# Mutating a minibinder against a DUF5615 domain-containing protein

The target is a DUF5615 domain-containing protein from the Bacteroidota/Chlorobiota group.

Target sequence: MNFSFLVDVNLPKYFSFFNDQNFVFVSDINLQMSDTEIWNYALKNELVILTKDTDFYNRFLVAENAPKIIYFQLGNCTLKQLHLYFNDNWDKIQSEIKNSKLIIAKENHIECIC

Starting binder: NNNEWPRRLSLEDTVRFYIDMANQQLDRMVAMMERGERPSPKDVELYEGLVRKSRKYFALVENEELKRRLAETKKKREKARKLFEGQGIKLQ

The two are predicted to dock like this:
């Protein structure tokens, strides 16, 4: 099953891994969307949220009804470091989306919560 | 290159995850109150939700170590209750 993604403003838009029709960018919808609006948009449209924002992670942890989330817990990294990270890990992350409600993408490993 | 296979948390690992997260959030709020700062309603809601989730997943396992950890988490919560009450915050 192919998934579509909602890319939060804290991830780069001009990014080779987000270069097809499966990626929707918050900045293309409304640059001023609140986290609640982004959350509800993802739920309504069955989008997987891609984010570095702790708020979506915390909201997921306690929610009864949540969109799928890929939370990048990488600290402060350059665009080059992020590109290297995706080179190594993006395929693995995508393969886990079907069976996961939350993927925590860390520097040295990836955790999947069902 | 991160060669480690994605770790799919078992039910027991999920309980441990939520216990650890709840304890970390409680520690953060206690540190705030000891500095004279008041935890926000969202800080408290996060903590209560993490506790709720740990109990939800614990109900699905049979594990004496996790039973003891939840009991310890409950004691930790009770020790902190007076600090919260001093801030006008009632824990569930």
């Amino acid at each position: 099953m192919n998934f579509s993604f909602l890319v939060d403003v804290n991830l780069p838009k001009y990014f080779s891994f987000f270069n097809d029709q499966n990626f929707v960018f918050v900045s293309d919808i409304n640059l001023q969307m609140s986290d609640t609006e982004i959350w509800n948009y993802a739920l309504k449209n069955e989008l997987v949220i891609l984010t570095k924002d702790t708020d979506f992670y915390n909201r997921f942890l306690v929610a009864e009804n949540a969109p799928k989330i890929i939370y990048f817990q990488l600290g402060n990294c350059t665009l080059k470091q992020l590109h290297l990270y995706f080179n190594d890990n993006w395929d693995k992350i995508q393969s886990e989306i079907k069976n996961s409600k939350l993927i925590i993408a860390k520097e040295n490993h990836i955790e999947c919560i069902c | 290159n991160n060669n480690e296979w994605p770790r799919r948390l078992s039910l027991e690992d999920t309980v441990r995850f939520y216990i650890d997260m709840a304890n970390q959030q409680l520690d953060r709020m206690v540190a705030m109150m000891e500095r004279g700062e008041r935890p926000s309603p969202k800080d408290v809601e996060l903590y209560e939700g993490l506790v709720r989730k740990s109990r939800k997943y614990f109900a699905l396992v049979e594990n004496e170590e996790l039973k003891r950890r939840l009991a310890e988490t409950k004691k930790k919560r009770e020790k902190a209750r007076k600090l919260f009450e001093g801030q006008g915050i009632k824990l569930q």

All structures and binding outcomes here are computational predictions, and none has been measured.

## Round 1: E4P, Y18F, L50V

E4P, Y18F and L50V together were predicted to be harmless, and the starting design stayed the baseline. The binder's loop lost its contact with target His109. On the binder's helices, Phe18 lacked the hydroxyl that had hydrogen-bonded to the target's Leu61 backbone, and the smaller Val50 no longer reached target Val62. Both still packed against Leu61, which may have mattered more.

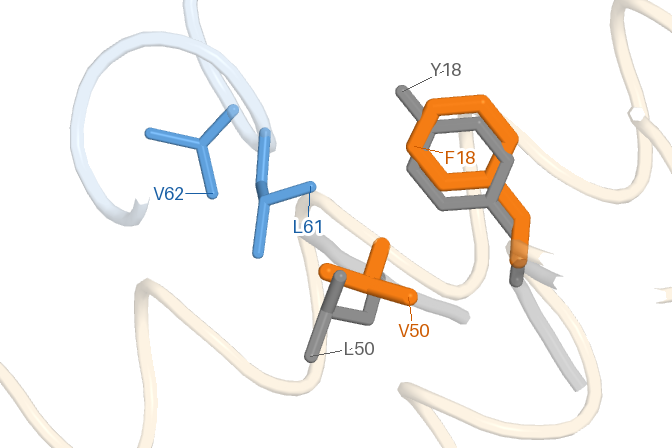
L50V and Y18F near target Leu61 and Val62, with old side chains gray, new ones orange and target residues blue. Dashes in these pictures mark polar contacts in a single prediction; the text follows the consensus of the predictions, so the two can differ.

## Round 2: K56E, Y57V

With K56E and Y57V, predicted affinity decreased, so neither was kept. On the binder's second helix, Lys56 had only grazed target Glu64, and Tyr57 target Cys114. The mutant had no reliable docked model. A glutamate facing Glu64 could have been repelled, but the two mutations were not separated.

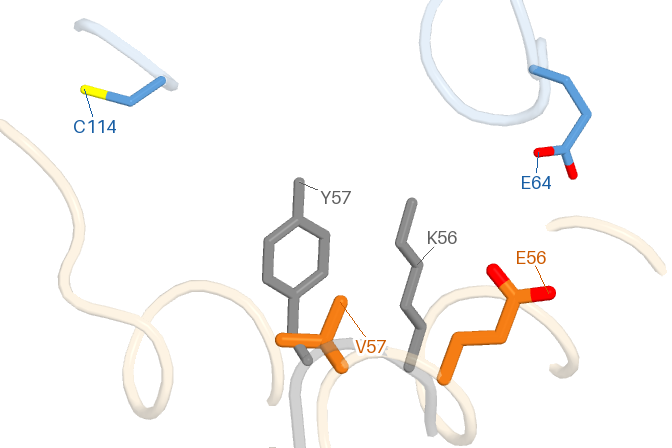
K56E and Y57V with target Glu64 and Cys114.

## Round 3: L9M, L46K

L9M plus L46K was predicted to be harmful and was dropped. Binder Leu9 had made a backbone hydrogen bond with target Cys112 and packed against Ile113, while binder Leu46 rested on target Asn58. No convincing complex emerged. Flexible methionine or charged lysine may have been a poor substitute for leucine's compact, nonpolar shape.

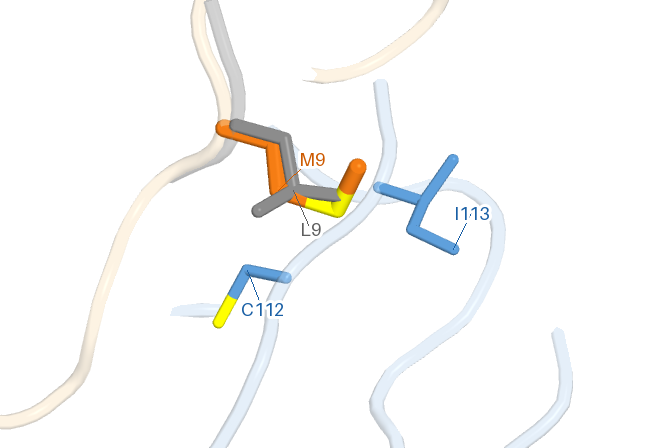
L9M beside target Cys112 and Ile113.

## Round 4: P6Y, E37I, L50I

P6Y, E37I and L50I increased predicted affinity and became the baseline. In the binder's strand, Pro6 had packed against target Glu96 and Ile110. Tyr6 kept Ile110, lay against Lys92 and hydrogen-bonded to Asn89. The neighboring binder Trp5 gained hydrogen bonds to Asn89 and the Ile110 backbone.

Binder position 37 had no consistent target contact before or after, and Ile50 held target Leu61 but lost Val62. A better-seated strand is the likeliest explanation, although P6Y was not tested alone.

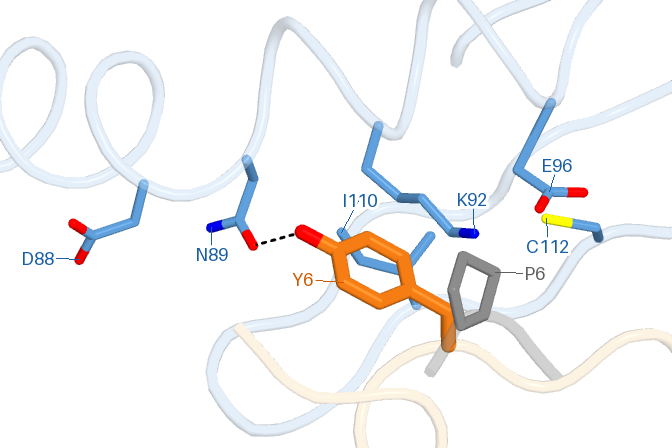
P6Y among target Asn89, Lys92, Glu96 and Ile110.

## Round 5: F17K

F17K sharply decreased predicted affinity and was discarded. Phe17, on the binder's first helix, had covered a hydrophobic patch of target Tyr57, Leu61, Ile104 and Ile113. With lysine, the binder could not be placed confidently. In this background, it apparently depended on that nonpolar cover.

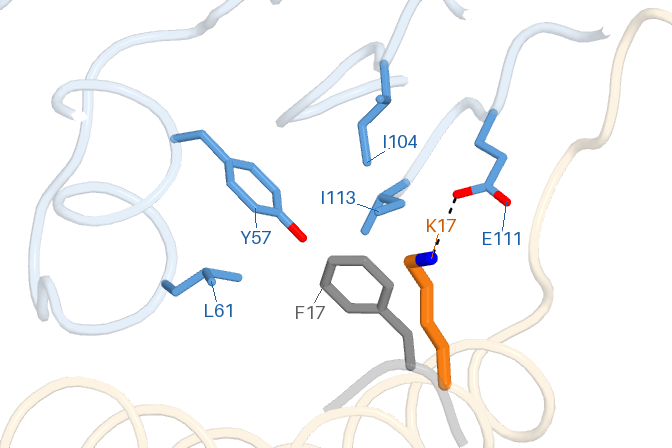
F17K facing target Tyr57, Leu61, Ile104 and Ile113.

## Round 6: M21L

M21L brought a large increase in predicted affinity and joined the baseline. Binder Met21, one helical turn from Phe17, had only brushed target Tyr57 and Leu61. Leu21 packed properly against Leu61, while Phe17 lost touch with target Ile113. Leucine is branched and less flexible than methionine, so it probably made a firmer hydrophobic fit.

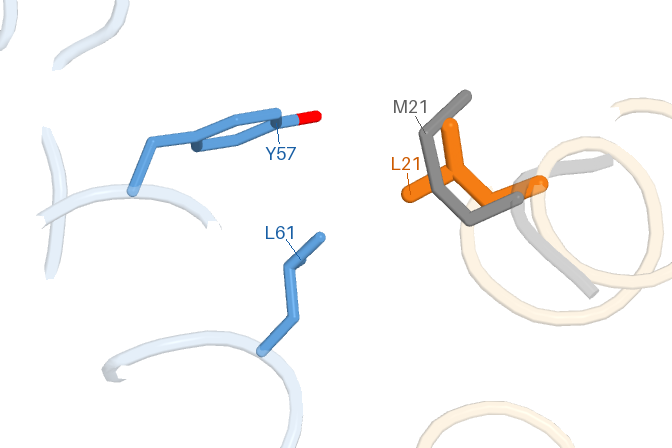
M21L next to target Tyr57 and Leu61.

## Round 7: K53I

K53I was predicted to be harmful, leaving the baseline unchanged. Binder Lys53 had hydrogen-bonded to the backbone of target Phe60, Leu61 and Ala63, where a helix ends. Ile53 merely packed against Val62, and contacts gained elsewhere did not compensate. Helix ends expose carbonyl oxygens, which plausibly suit an ammonium group better than a hydrocarbon.

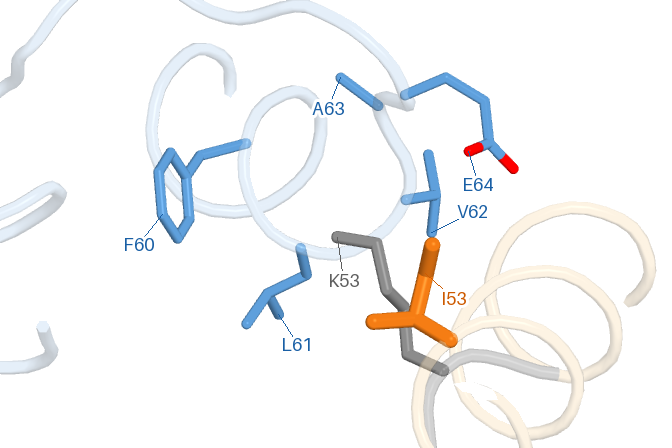
K53I alongside target Phe60 through Glu64.

## Round 8: Y6F, F17L

Y6F with F17L left predicted affinity about the same and was not adopted. Binder Phe6 gave up the hydrogen bond to target Asn89 but packed against Lys92, Ile93, Glu96 and Ile110. Binder Leu17 only skimmed target Tyr57 and Ile113. Unless opposing effects cancelled, neither the hydroxyl at 6 nor the ring at 17 was essential now.

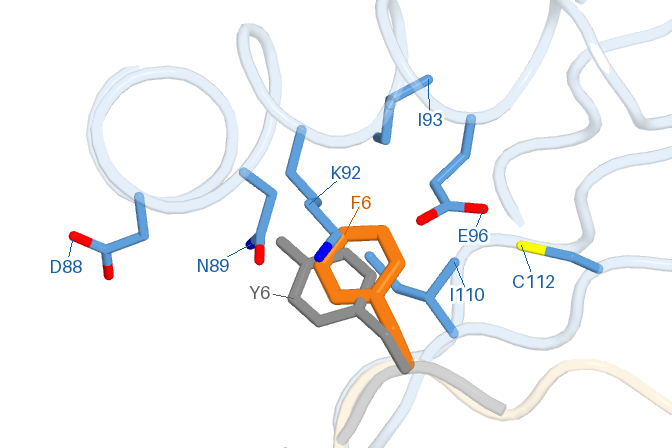
Y6F with target Asn89, Lys92, Ile93, Glu96 and Ile110.

## Round 9: Y6P, R8K, Y18F

Combining Y6P, R8K and Y18F was predicted to be very harmful, and the set was dropped. Binder Lys8 preserved the salt bridge to target Glu96, and Phe18 still packed against target Leu61. Pro6, however, lost target Asn89 and Lys92, and binder Trp5 lost the hydrogen bonds acquired in round 4. That points toward position 6 without isolating it.

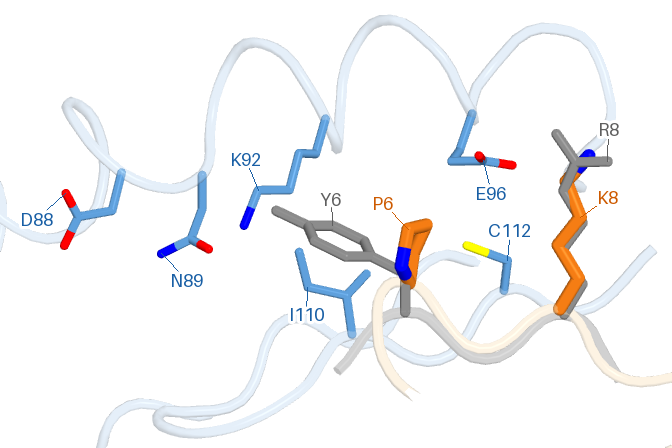
Y6P and R8K near target Asn89, Lys92, Glu96 and Ile110.

## Round 10: Y6R, K53Q, Y57F

Predicted affinity fell steeply with Y6R, K53Q and Y57F, so the baseline stood. Binder Arg6 retained only its packing against target Ile110. Gln53 made glancing contacts where lysine had hydrogen-bonded to the target backbone, and binder position 57 contributed little either way. Losing the ring at 6, the lysine at 53, or both could explain the drop.

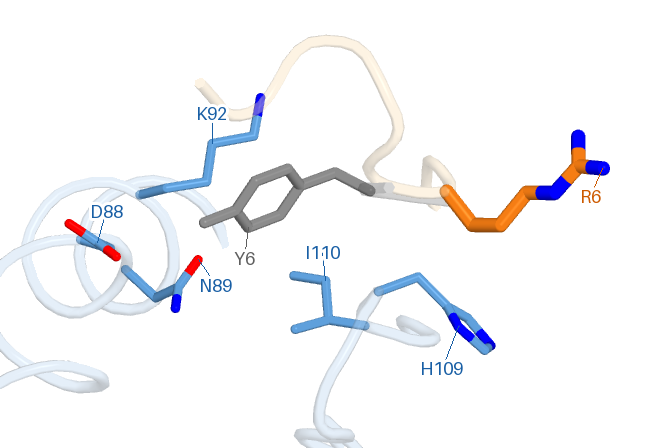
Y6R near target Asn89, Lys92 and Ile110.

## Round 11: N1K, F17K

N1K together with F17K was predicted to be helpful, and both entered the baseline. Binder Asn1 had lacked a stable partner, whereas Lys1 lay against target Asp88. Binder Lys17 left the Tyr57, Leu61 and Ile104 contacts behind, packing against target Ile113 and forming a salt bridge with Glu111, despite the like charge of nearby Lys106.

The same F17K had been predicted to be very harmful in round 5. This time the binder also carried Leu21 and Lys1. Perhaps Leu21 secured the hydrophobic patch and freed position 17 for a charge pair, but Lys1 could also have made the difference.

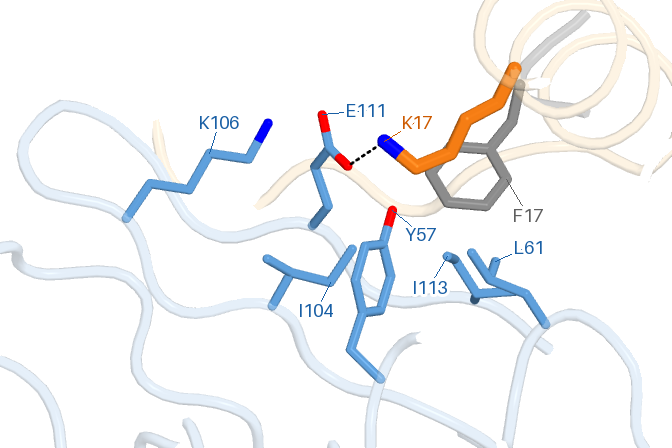
F17K with target Tyr57, Leu61, Ile104, Lys106, Glu111 and Ile113.

## Round 12: E4A, W5L, R8F

E4A, W5L and R8F greatly decreased predicted affinity and were rejected. No dependable binding mode remained. Binder Glu4 had been marginal, but Trp5 had packed along target Glu107 through Ile110 and hydrogen-bonded to Asn89, and Arg8 had paired with target Glu96. Removing both the broad indole and the positive charge likely undermined this stretch.

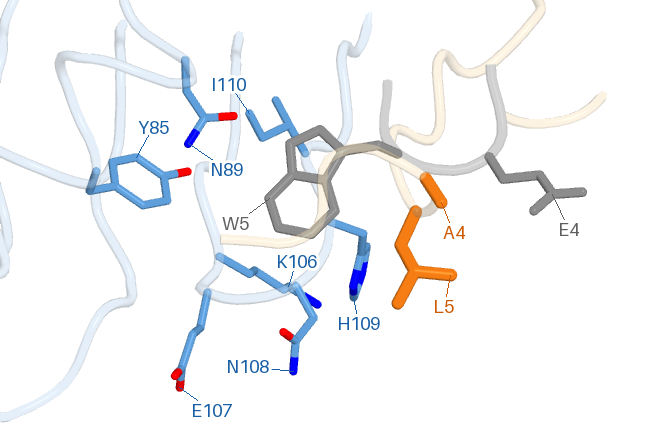
W5L and E4A near target Asn89 and Glu107 through Ile110.

## Round 13: R7P, T14I, L21M

R7P, T14I and L21M were jointly predicted to be very harmful and were not kept. The model gave no trustworthy complex. Binder Arg7 had paired its backbone with target Ile110 and Cys112, and proline lacks the amide hydrogen such pairing uses. Binder Thr14 had only a faint contact with target Ile113, but Leu21's packing against Leu61 was also at stake, so proline could not be singled out.

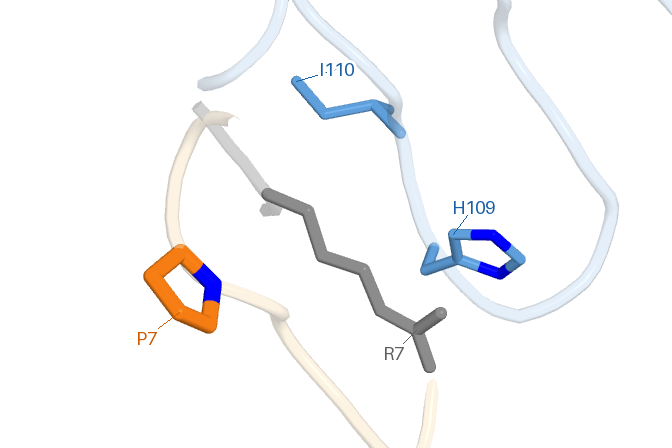
R7P beside target His109 and Ile110.

## Round 14: L46M

L46M caused a large decrease in predicted affinity and was set aside. On the binder's second helix, Met46 packed against target Asn58 just as leucine had, and binder Lys53 even regained a hydrogen bond to the target's Phe60 backbone. The contacts do not explain this result.

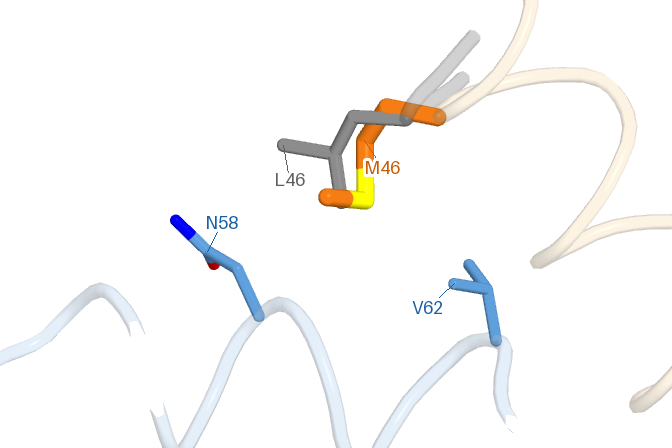
L46M with target Asn58 and Val62.

## Round 15: K1N, Y18F, K53Q

The set K1N, Y18F and K53Q was predicted to be harmful, and the baseline held. Binder Asn1 let go of target Asp88, and Phe18 lost the hydrogen bond to the target's Leu61 backbone. Gln53 kept the bond to target Ala63 and added packing against Val62. Removing positive charges near acidic residues and a helix end may have contributed, though no mutation was isolated.

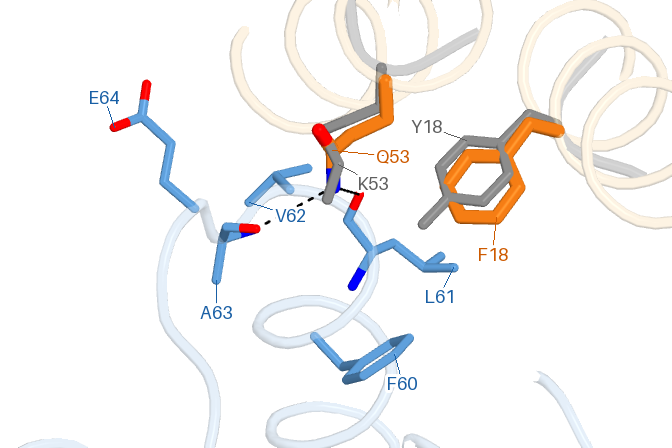
K53Q and Y18F around target Phe60 through Glu64.

## Round 16: R8M

R8M strongly decreased predicted affinity and was not carried forward. Binder Arg8 had formed a salt bridge with target Glu96 while sitting close to the positive Lys92. Met8 instead packed against target Asn99, Cys112 and Cys114. The charge pair was apparently worth more than the new packing and any relief from repulsion.

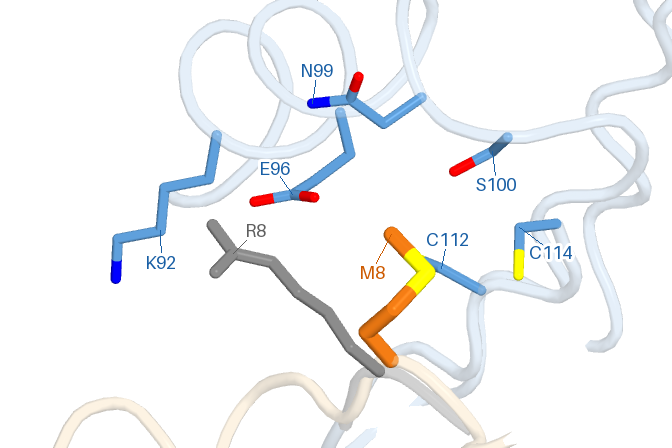
R8M among target Lys92, Glu96, Asn99, Cys112 and Cys114.

## Round 17: T14I, L21M

For T14I and L21M, the prediction was a large loss of affinity, so both were dropped. There was again no confident docking, showing that round 13's loss did not require proline. Binder Thr14 had hardly reached target Ile113, whereas Leu21 had packed against Leu61. Given round 6, L21M is the stronger suspect, although T14I was never tested alone.

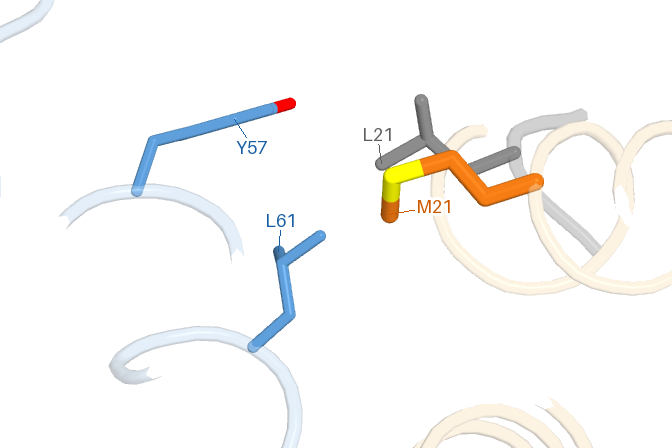
L21M beside target Tyr57 and Leu61.

## The best design and what the target favors

The best design came from round 11 and carried N1K, P6Y, F17K, M21L, E37I and L50I. Its modelled interface was confident, and its predicted affinity was far above that of the start.

Final binder: KNNEWYRRLSLEDTVRKYIDLANQQLDRMVAMMERGIRPSPKDVELYEGIVRKSRKYFALVENEELKRRLAETKKKREKARKLFEGQGIKLQ

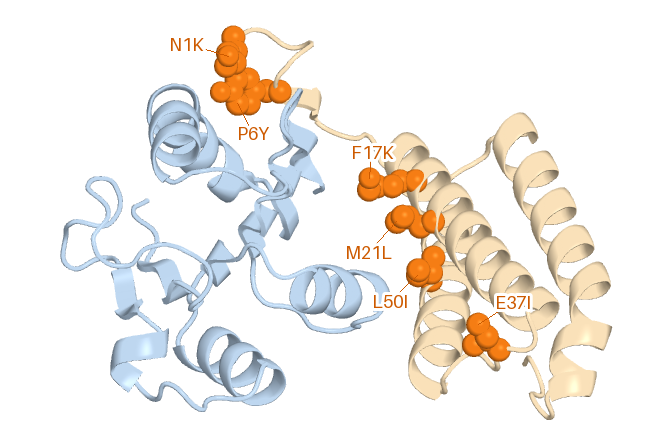
The final complex, with the target pale blue, the binder pale orange and side chains changed from the start as orange spheres.

The predictions favor a binder that grips two regions. At the target's strand, binder Trp5, Arg7 and Leu9 supply backbone hydrogen bonds to Ile110 and Cys112. Around these, the preferred side chains appear to be tryptophan at 5, an aromatic ring at 6 against target Lys92 and Ile110, and arginine at 8 for target Glu96.

At the target's helix, Leu61 calls for hydrophobic cover from binder positions 18, 21 and 50, with leucine at 21 the best-supported choice. Leucine is also favored at binder position 46, against target Asn58, and lysine at 53, against the helix-end backbone. Lysine at 17 can pair with target Glu111, but it was favored only alongside binder Leu21 and Lys1.

The predictions argue against methionine at binder positions 8, 21 and 46 and isoleucine at 53. More tentatively, they disfavor proline or arginine at 6 and an acidic residue facing target Glu64.